Biochemist: The target is a DUF3305 domain-containing protein from Rhodospirillales.

Target sequence: MEALTEGAGAARLRVGVVLERTVSAGPWAATEWRVTDLIIGGGPEAAPQTLAAGPGWERLYAGNLEIQLFRDAIAGYLHNLGSAQPVVYVILRPDEEGDGMHPFHLTVCPVDAQDYLVGGAEVVETVAMPAAIRAWLQAFIDRHPRPEPFRKRRQTAKTATTDEAANGGGPQACGVAREGRR

Starting minibinder sequence: NNMSPEERELFRFYVKQLEWLIRHEKRFKKIFGPEGFKSAVEERKRVFEYGMRELQRRRRARQ

Co-folded model of the target and the binder:
């Protein structure tokens, strides 16, 4: 049993998202948004707040989001952790008014993140996975035994290996919401 | 004594997170109040302690 409270649990972790907006110099004068910090445990609930600003740039505490872990996504989590550079995916969505962006979703599942690339309106940023999130994610994986593989093997003909319906609810390991259930 | 590489990385990350909070302390307190700042410090400590316990537990289980 885990004692994380107030911003973290065994399957949920609150994370504050810090964005930085810059206006690039040059003939195209484009605005760029970047996730500059993830605040583990988050902070108080509030509307986006300017933390610092200067000519052509602004740093915002953009809000808190929660990374939620699911047992049926463990294969995706392991794929991320096994990559050369594990990441946290930060999905940014345009504000309804003005030219701003806000964080909409956080995930450590690559397949979950890919659904937002197909959607078109959101921007998917990546941040190197902080060590605290890596430890937390690994602990979740360690505490949830993988479903027993279908290994009873029967050498009878070609017995189709039926996908077990023993996962936590989704039909796939990495929260693939192809139906747009985001 | 002998921290694993993962434990050292977690500790360094925790220090970086505290340094970030200190760098933004005045503005963070103005926005969220002194209790908001204190809460942010405590939550980071709690997550760090949880992570360290779990890494140490994993290290022992591999023995």

Structural biologist: All the structures here, and all judgments of whether binding rises, falls or holds, are computed rather than measured.

Biochemist: What would you expect mutating the binder's phenylalanine 28 to tyrosine to do to binding?

Structural biologist: It is predicted to weaken it greatly, so the starting design remains the incumbent. Phe28, in the first helix, rests against the target's Pro44 and Tyr61. Tyrosine trades those contacts for a hydrogen bond to the target's Gly42 backbone, which apparently fails to repay the lost nonpolar packing.

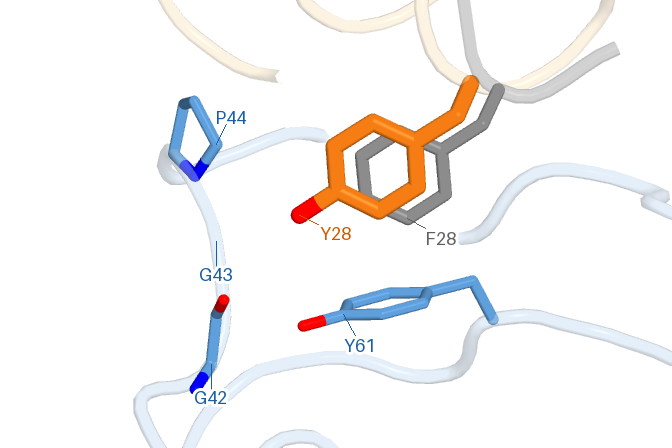
Phenylalanine 28 to tyrosine near the target's Gly42, Pro44 and Tyr61, with the old side chain gray, the new one orange and target residues blue. These views use one predicted model apiece and draw its polar contacts as dashes; the text counts only contacts that most of the models share.

Biochemist: What is your verdict on arginine 27 to glutamate: help, hindrance or neither?

Structural biologist: A predicted help, and this variant becomes the incumbent. Arg27 lies against the target's Leu51 and hydrogen-bonds to its Thr50 backbone. Glutamate keeps only the Leu51 contact, so the contacts don't explain the gain. Negative charge may suit this lysine- and arginine-rich stretch of the binder.

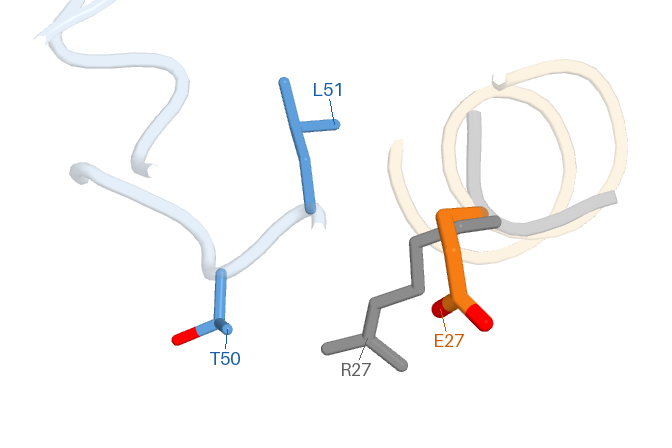
Arginine 27 to glutamate beside the target's Thr50 and Leu51.

Biochemist: Relative to the incumbent, would phenylalanine 28 to leucine be expected to raise or lower binding?

Structural biologist: Raise it, most likely, so we carry it forward. The binder shifts, and residue 28 leaves the target's Pro44 and Tyr61 for Leu51, while the binder's Phe32 loses touch with the target's Ala46. A smaller, nonpolar side chain may fit more comfortably against that strand leucine.

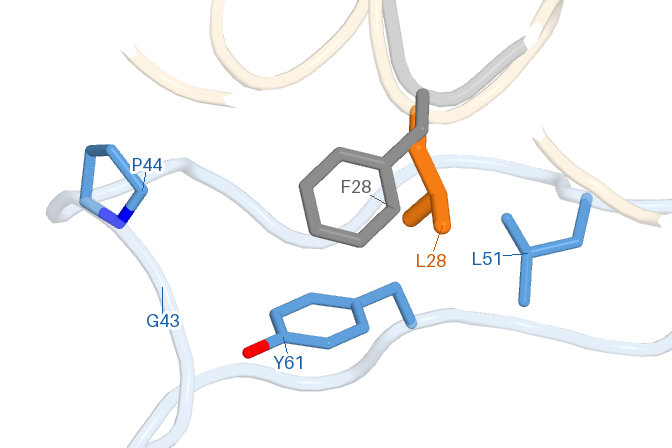
Phenylalanine 28 to leucine among the target's Pro44, Leu51 and Tyr61.

Biochemist: Estimate whether arginine 23 to lysine improves, impairs or maintains predicted binding.

Structural biologist: It likely maintains it, and the incumbent stays. Arg23 has no lasting contact with the target. In a shifted pose, lysine approaches the target's similarly charged Arg59, while the binder's Glu9 forms a salt bridge with the target's Arg134. Those effects may cancel, or both may be minor.

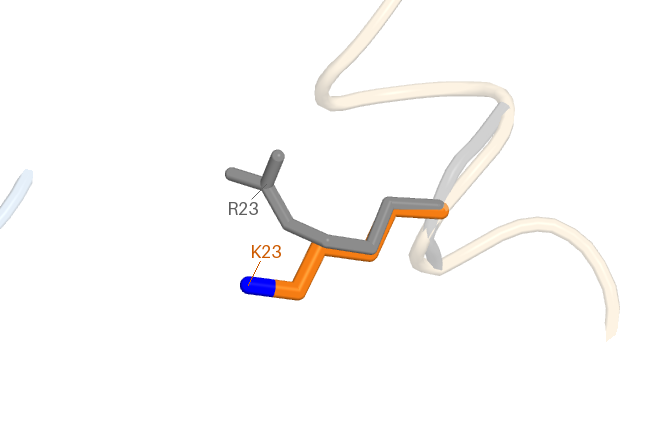
Arginine 23 to lysine, with no target residue close enough to draw.

Biochemist: What does glutamine 17 to tryptophan do to binding?

Structural biologist: It weakens predicted binding sharply, and we discard it. Gln17 hydrogen-bonds to the backbone of the target's strand residues Leu38 and Ile40. Tryptophan loses those bonds and lies against the target's Ile39 and Tyr61 as the binder moves. I infer that the slim amide anchors the helix in a way the bulky ring cannot.

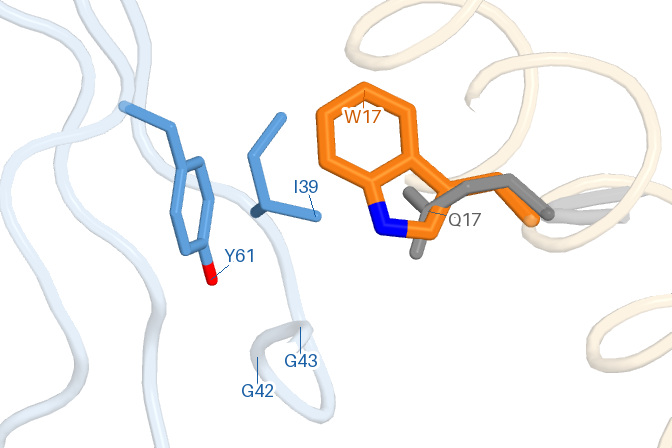
Glutamine 17 to tryptophan near the target's Ile39 and Tyr61, with the old binder laid onto the new pose.

Biochemist: Should I expect leucine 10 to phenylalanine to boost binding?

Structural biologist: No, expect a steep decline, leaving the incumbent in place. Leu10 sits against Ala131 and Ala132 on a target helix. Phenylalanine keeps both and reaches the target's Ala135, but the pose changes. Perhaps this alanine surface offers too little room for the ring, despite the added contact.

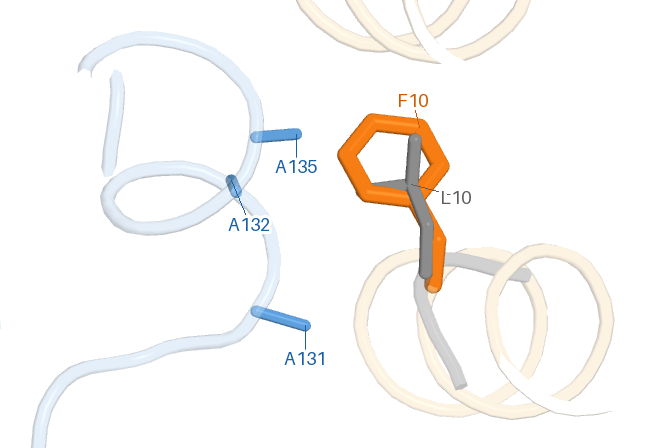
Leucine 10 to phenylalanine against the target's Ala131, Ala132 and Ala135.

Biochemist: What effect would you anticipate from leucine 28 to tyrosine?

Structural biologist: The prediction is much weaker binding, so leucine stays. The binder repositions, and residue 28 gives up the target's Leu51 to merely graze its Gly42, Gly43 and Pro44 loop. Tyrosine has now fared poorly here in two backgrounds, suggesting that a large, polar-tipped ring doesn't suit the site.

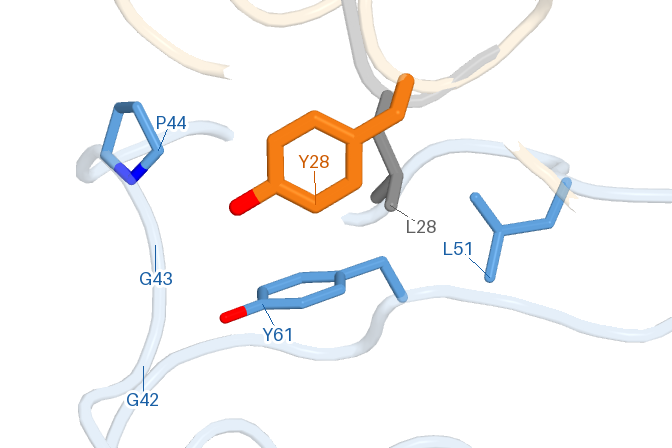
Leucine 28 to tyrosine near the target's Gly42, Gly43, Pro44 and Leu51.

Biochemist: Is tyrosine 50 to glutamate a help or a hindrance?

Structural biologist: A major predicted hindrance, and it is dropped. Tyr50, in the second helix, nestles against the target's Trp136, whereas glutamate finds no consistent partner. The shifted binder picks up contacts elsewhere, but these seemingly cannot replace an aromatic ring covering a hydrophobic patch.

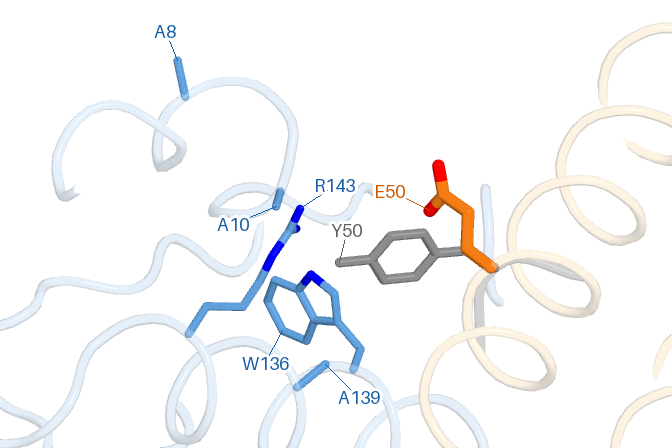
Tyrosine 50 to glutamate near the target's Trp136, Ala139 and Arg143.

Biochemist: Is glutamate 54 to aspartate predicted to raise or lower binding against the incumbent?

Structural biologist: Most likely lower it a great deal, so we keep glutamate. Glu54 touches the target's Ala139 and forms a salt bridge with its Arg143. Aspartate has the same charge but is one carbon shorter, and may not reach. That is tentative, because the variant has no reliably predicted pose.

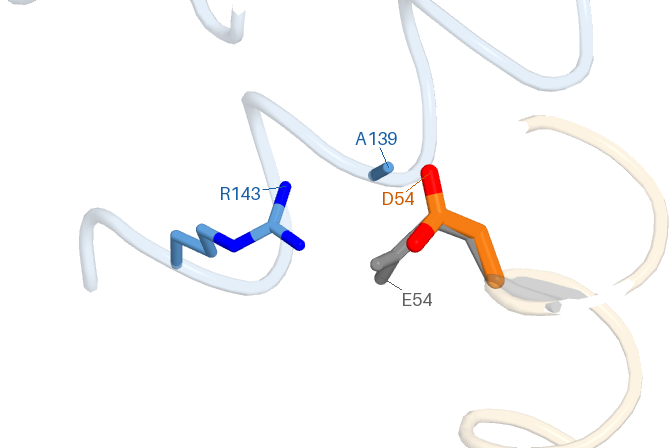
Glutamate 54 to aspartate near the target's Ala139 and Arg143, with the variant laid onto the earlier pose.

Biochemist: How do you estimate binding fares with arginine 46 to tyrosine?

Structural biologist: It is predicted to be badly impaired, and the incumbent stands. Neither the incumbent's arginine nor the tyrosine holds a persistent target contact from this second-helix position. The pose changes, but the contacts leave the loss unexplained.

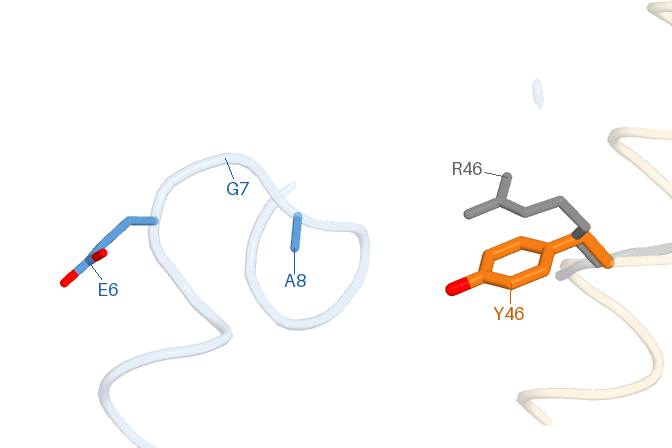
Arginine 46 to tyrosine near the target's Glu6, Gly7 and Ala8.

Biochemist: What does leucine 10 to valine do?

Structural biologist: It greatly weakens predicted binding, so leucine remains. The binder settles differently, with residue 10 leaving the target's Ala131 and Ala132 for Leu51. Valine is shorter and less favorable in helices. Since phenylalanine also does poorly, leucine's size and shape seem to matter beyond simple hydrophobicity.

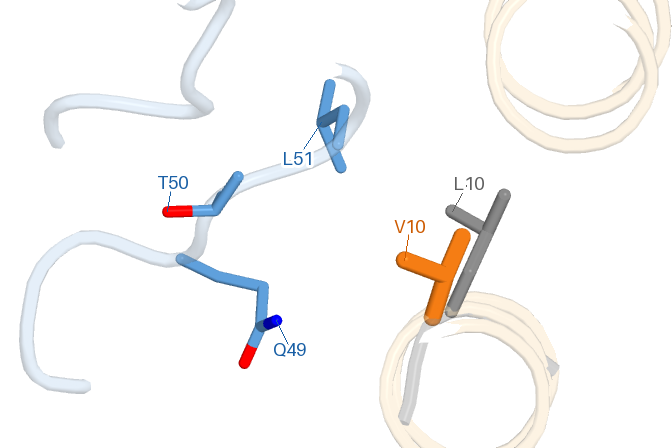
Leucine 10 to valine near the target's Gln49, Thr50 and Leu51, with the old binder laid onto the new pose.

Biochemist: Should I expect a boost from phenylalanine 13 to leucine?

Structural biologist: No, expect a large decline, and we set it aside. Phe13 spans the target's strand residue Ile40, loop residue Pro130 and helical Ala131 and Ala132. Leucine may be too small to fill that junction, though its placement is too uncertain to say which contacts survive.

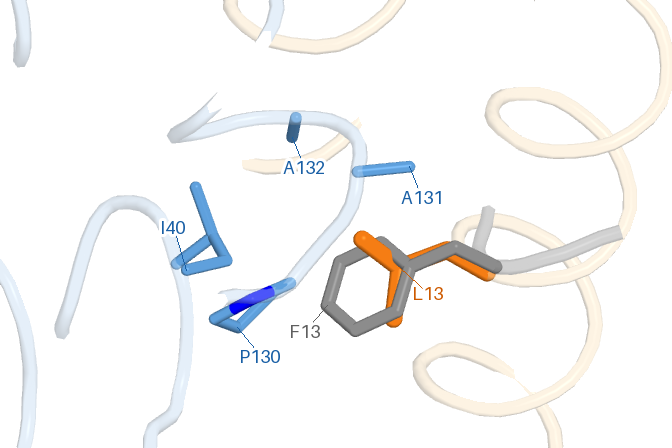
Phenylalanine 13 to leucine among the target's Ile40, Pro130, Ala131 and Ala132.

Biochemist: What would you expect from phenylalanine 11 to tyrosine?

Structural biologist: Stronger predicted binding, making this the new incumbent. Neither ring engages the target steadily. The pose adjusts and the binder's Glu9 pairs with the target's Arg134, but that salt bridge also appears in much poorer variants. The added hydroxyl's benefit is presumably indirect.

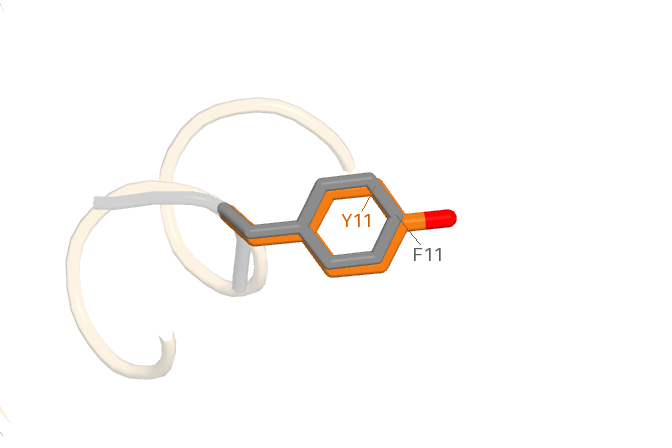
Phenylalanine 11 to tyrosine, with no target residue near enough to show.

Biochemist: Your verdict on alanine 40 to glutamine?

Structural biologist: A serious predicted hindrance, so alanine stays. The binder's Ala40, in the second helix, just brushes the target's Gly42 and Gly43. Glutamine adds a hydrogen bond to the Gly42 backbone, as tyrosine did earlier at position 28. The longer side chain may crowd this loop, or cost more to immobilize than the bond returns.

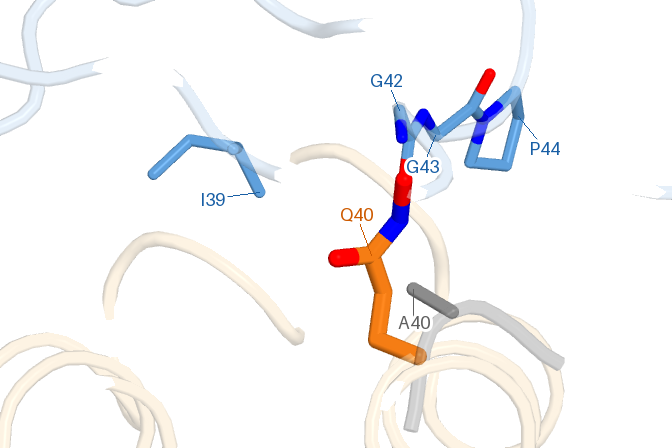
Alanine 40 to glutamine beside the target's Ile39, Gly42, Gly43 and Pro44.

Biochemist: Compared with the incumbent, which way would arginine 53 to phenylalanine be expected to move binding?

Structural biologist: Far down, most likely, and it isn't kept. Neither side chain has a stable target partner, yet the binder shifts. Its Trp20 loses a hydrogen bond to the target's Asp37, and its Val47 parts from the target's Leu13. Those distant losses may explain the drop, though why the mutation causes them is unclear.

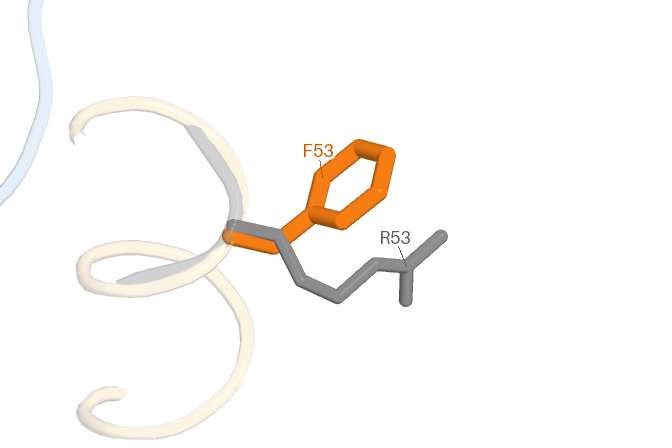
Arginine 53 to phenylalanine, with the old binder laid onto the new pose and no target residue close enough to draw.

Biochemist: Estimate the effect of glutamate 27 to glutamine.

Structural biologist: It is expected to impair binding, so glutamate is retained. Both touch the target's Leu51, and glutamine restores the hydrogen bond to its Thr50 backbone that arginine made. Glutamate outperforms both without that bond. As glutamine is nearly the same shape, I suspect the negative charge is what matters.

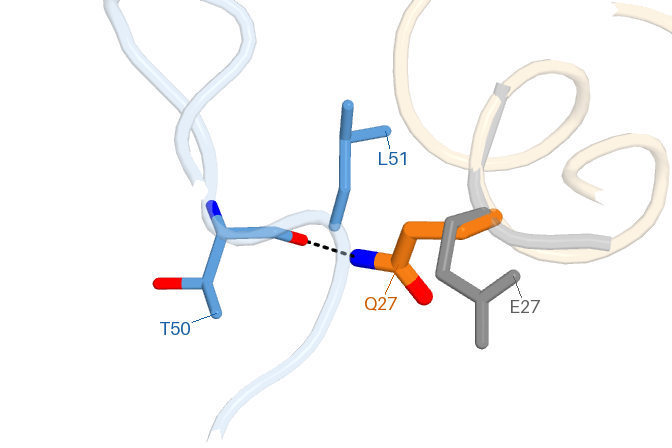
Glutamate 27 to glutamine beside the target's Thr50 and Leu51.

Biochemist: What happens to binding with glutamine 17 to arginine?

Structural biologist: It is predicted to weaken severely, and the incumbent holds. Glutamine's amide can both donate and accept hydrogen bonds at the target's Leu38 and Ile40 backbone, while arginine's longer, charged side chain only donates. That mismatch is plausible, but no trustworthy pose emerges to confirm it.

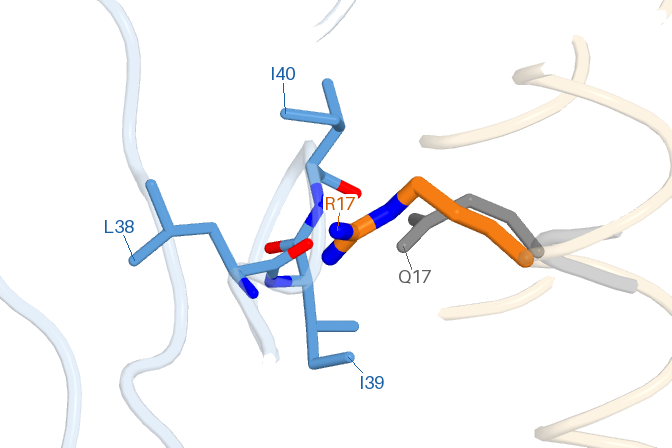
Glutamine 17 to arginine near the target's Leu38, Ile39 and Ile40, with the variant laid onto the earlier pose.

Biochemist: Should I expect arginine 44 to alanine to boost binding?

Structural biologist: Yes, a boost is likely, and it becomes the incumbent. The binder's Arg44 hydrogen-bonds to the target's Ile40 backbone, whereas alanine only skims that residue. The binder's Gln17 loses its bond to the target's Leu38 but now lies snugly against Ile39 and Ile40. The binder's Phe32 also regains the target's Ala46, while its Phe13 lets go of the target's Ala131. Removing a long side chain may let its neighbors settle closer.

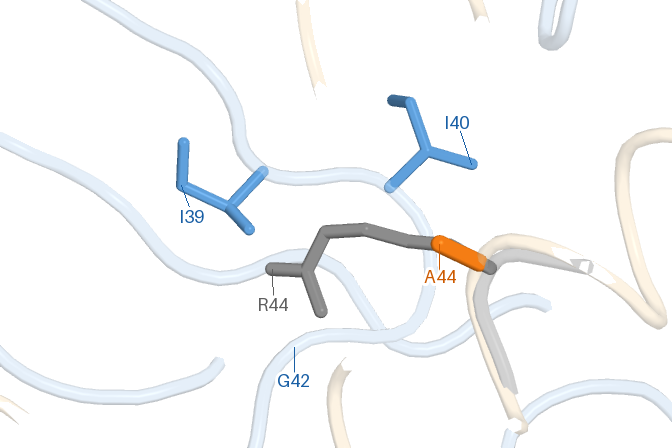
Arginine 44 to alanine near the target's Ile39, Ile40 and Gly42.

Biochemist: Which design comes out best overall?

Structural biologist: That one, combining phenylalanine 11 to tyrosine, arginine 27 to glutamate, phenylalanine 28 to leucine and arginine 44 to alanine. It is predicted to bind far better than the starting design, with a confidently modelled interface.

Final sequence: NNMSPEERELYRFYVKQLEWLIRHEKELKKIFGPEGFKSAVEEAKRVFEYGMRELQRRRRARQ

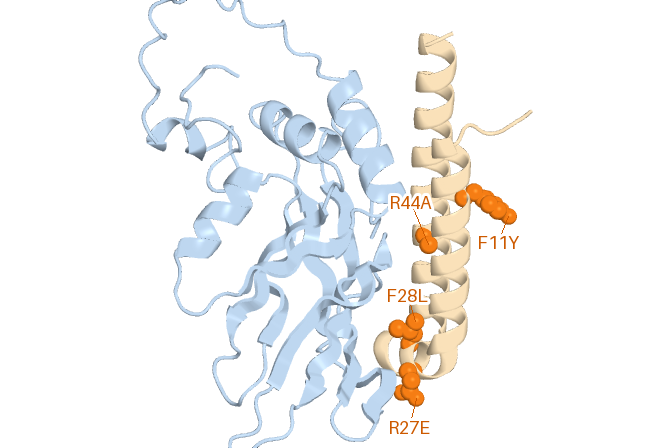
The whole final complex, with the target pale blue, the binder pale orange and side chains that differ from the start as orange spheres.

Biochemist: So what does this target want from a binder?

Structural biologist: The predictions favor closely fitted side chains along both helices. On the binder's first helix, that means leucine at 10 against the target's Ala131 and Ala132, phenylalanine at 13 between Ile40 and Pro130, and glutamine at 17 bonding to the Ile40 backbone. Glutamate at 27 and leucine at 28 suit the surface around the target's Leu51. On the second helix, they favor alanine at 40 and 44, an aromatic tyrosine at 50 against the target's Trp136, and glutamate's reach at 54 toward its Arg143.

The binder's Trp20 and Phe32 also contribute broad contacts, and its Glu9 and Arg58 pair with the target's Arg134 and Asp142, though no variant tests these positions.

The predictions argue against resizing residues 10, 13, 17 or 54, putting tyrosine at 28 or charge at 50, and pursuing hydrogen bonds to the target's Gly42 or Thr50 for their own sake. Even positions without steady contacts need care: they favor tyrosine at 11, but arginine over the aromatic replacements tried at 46 and 53.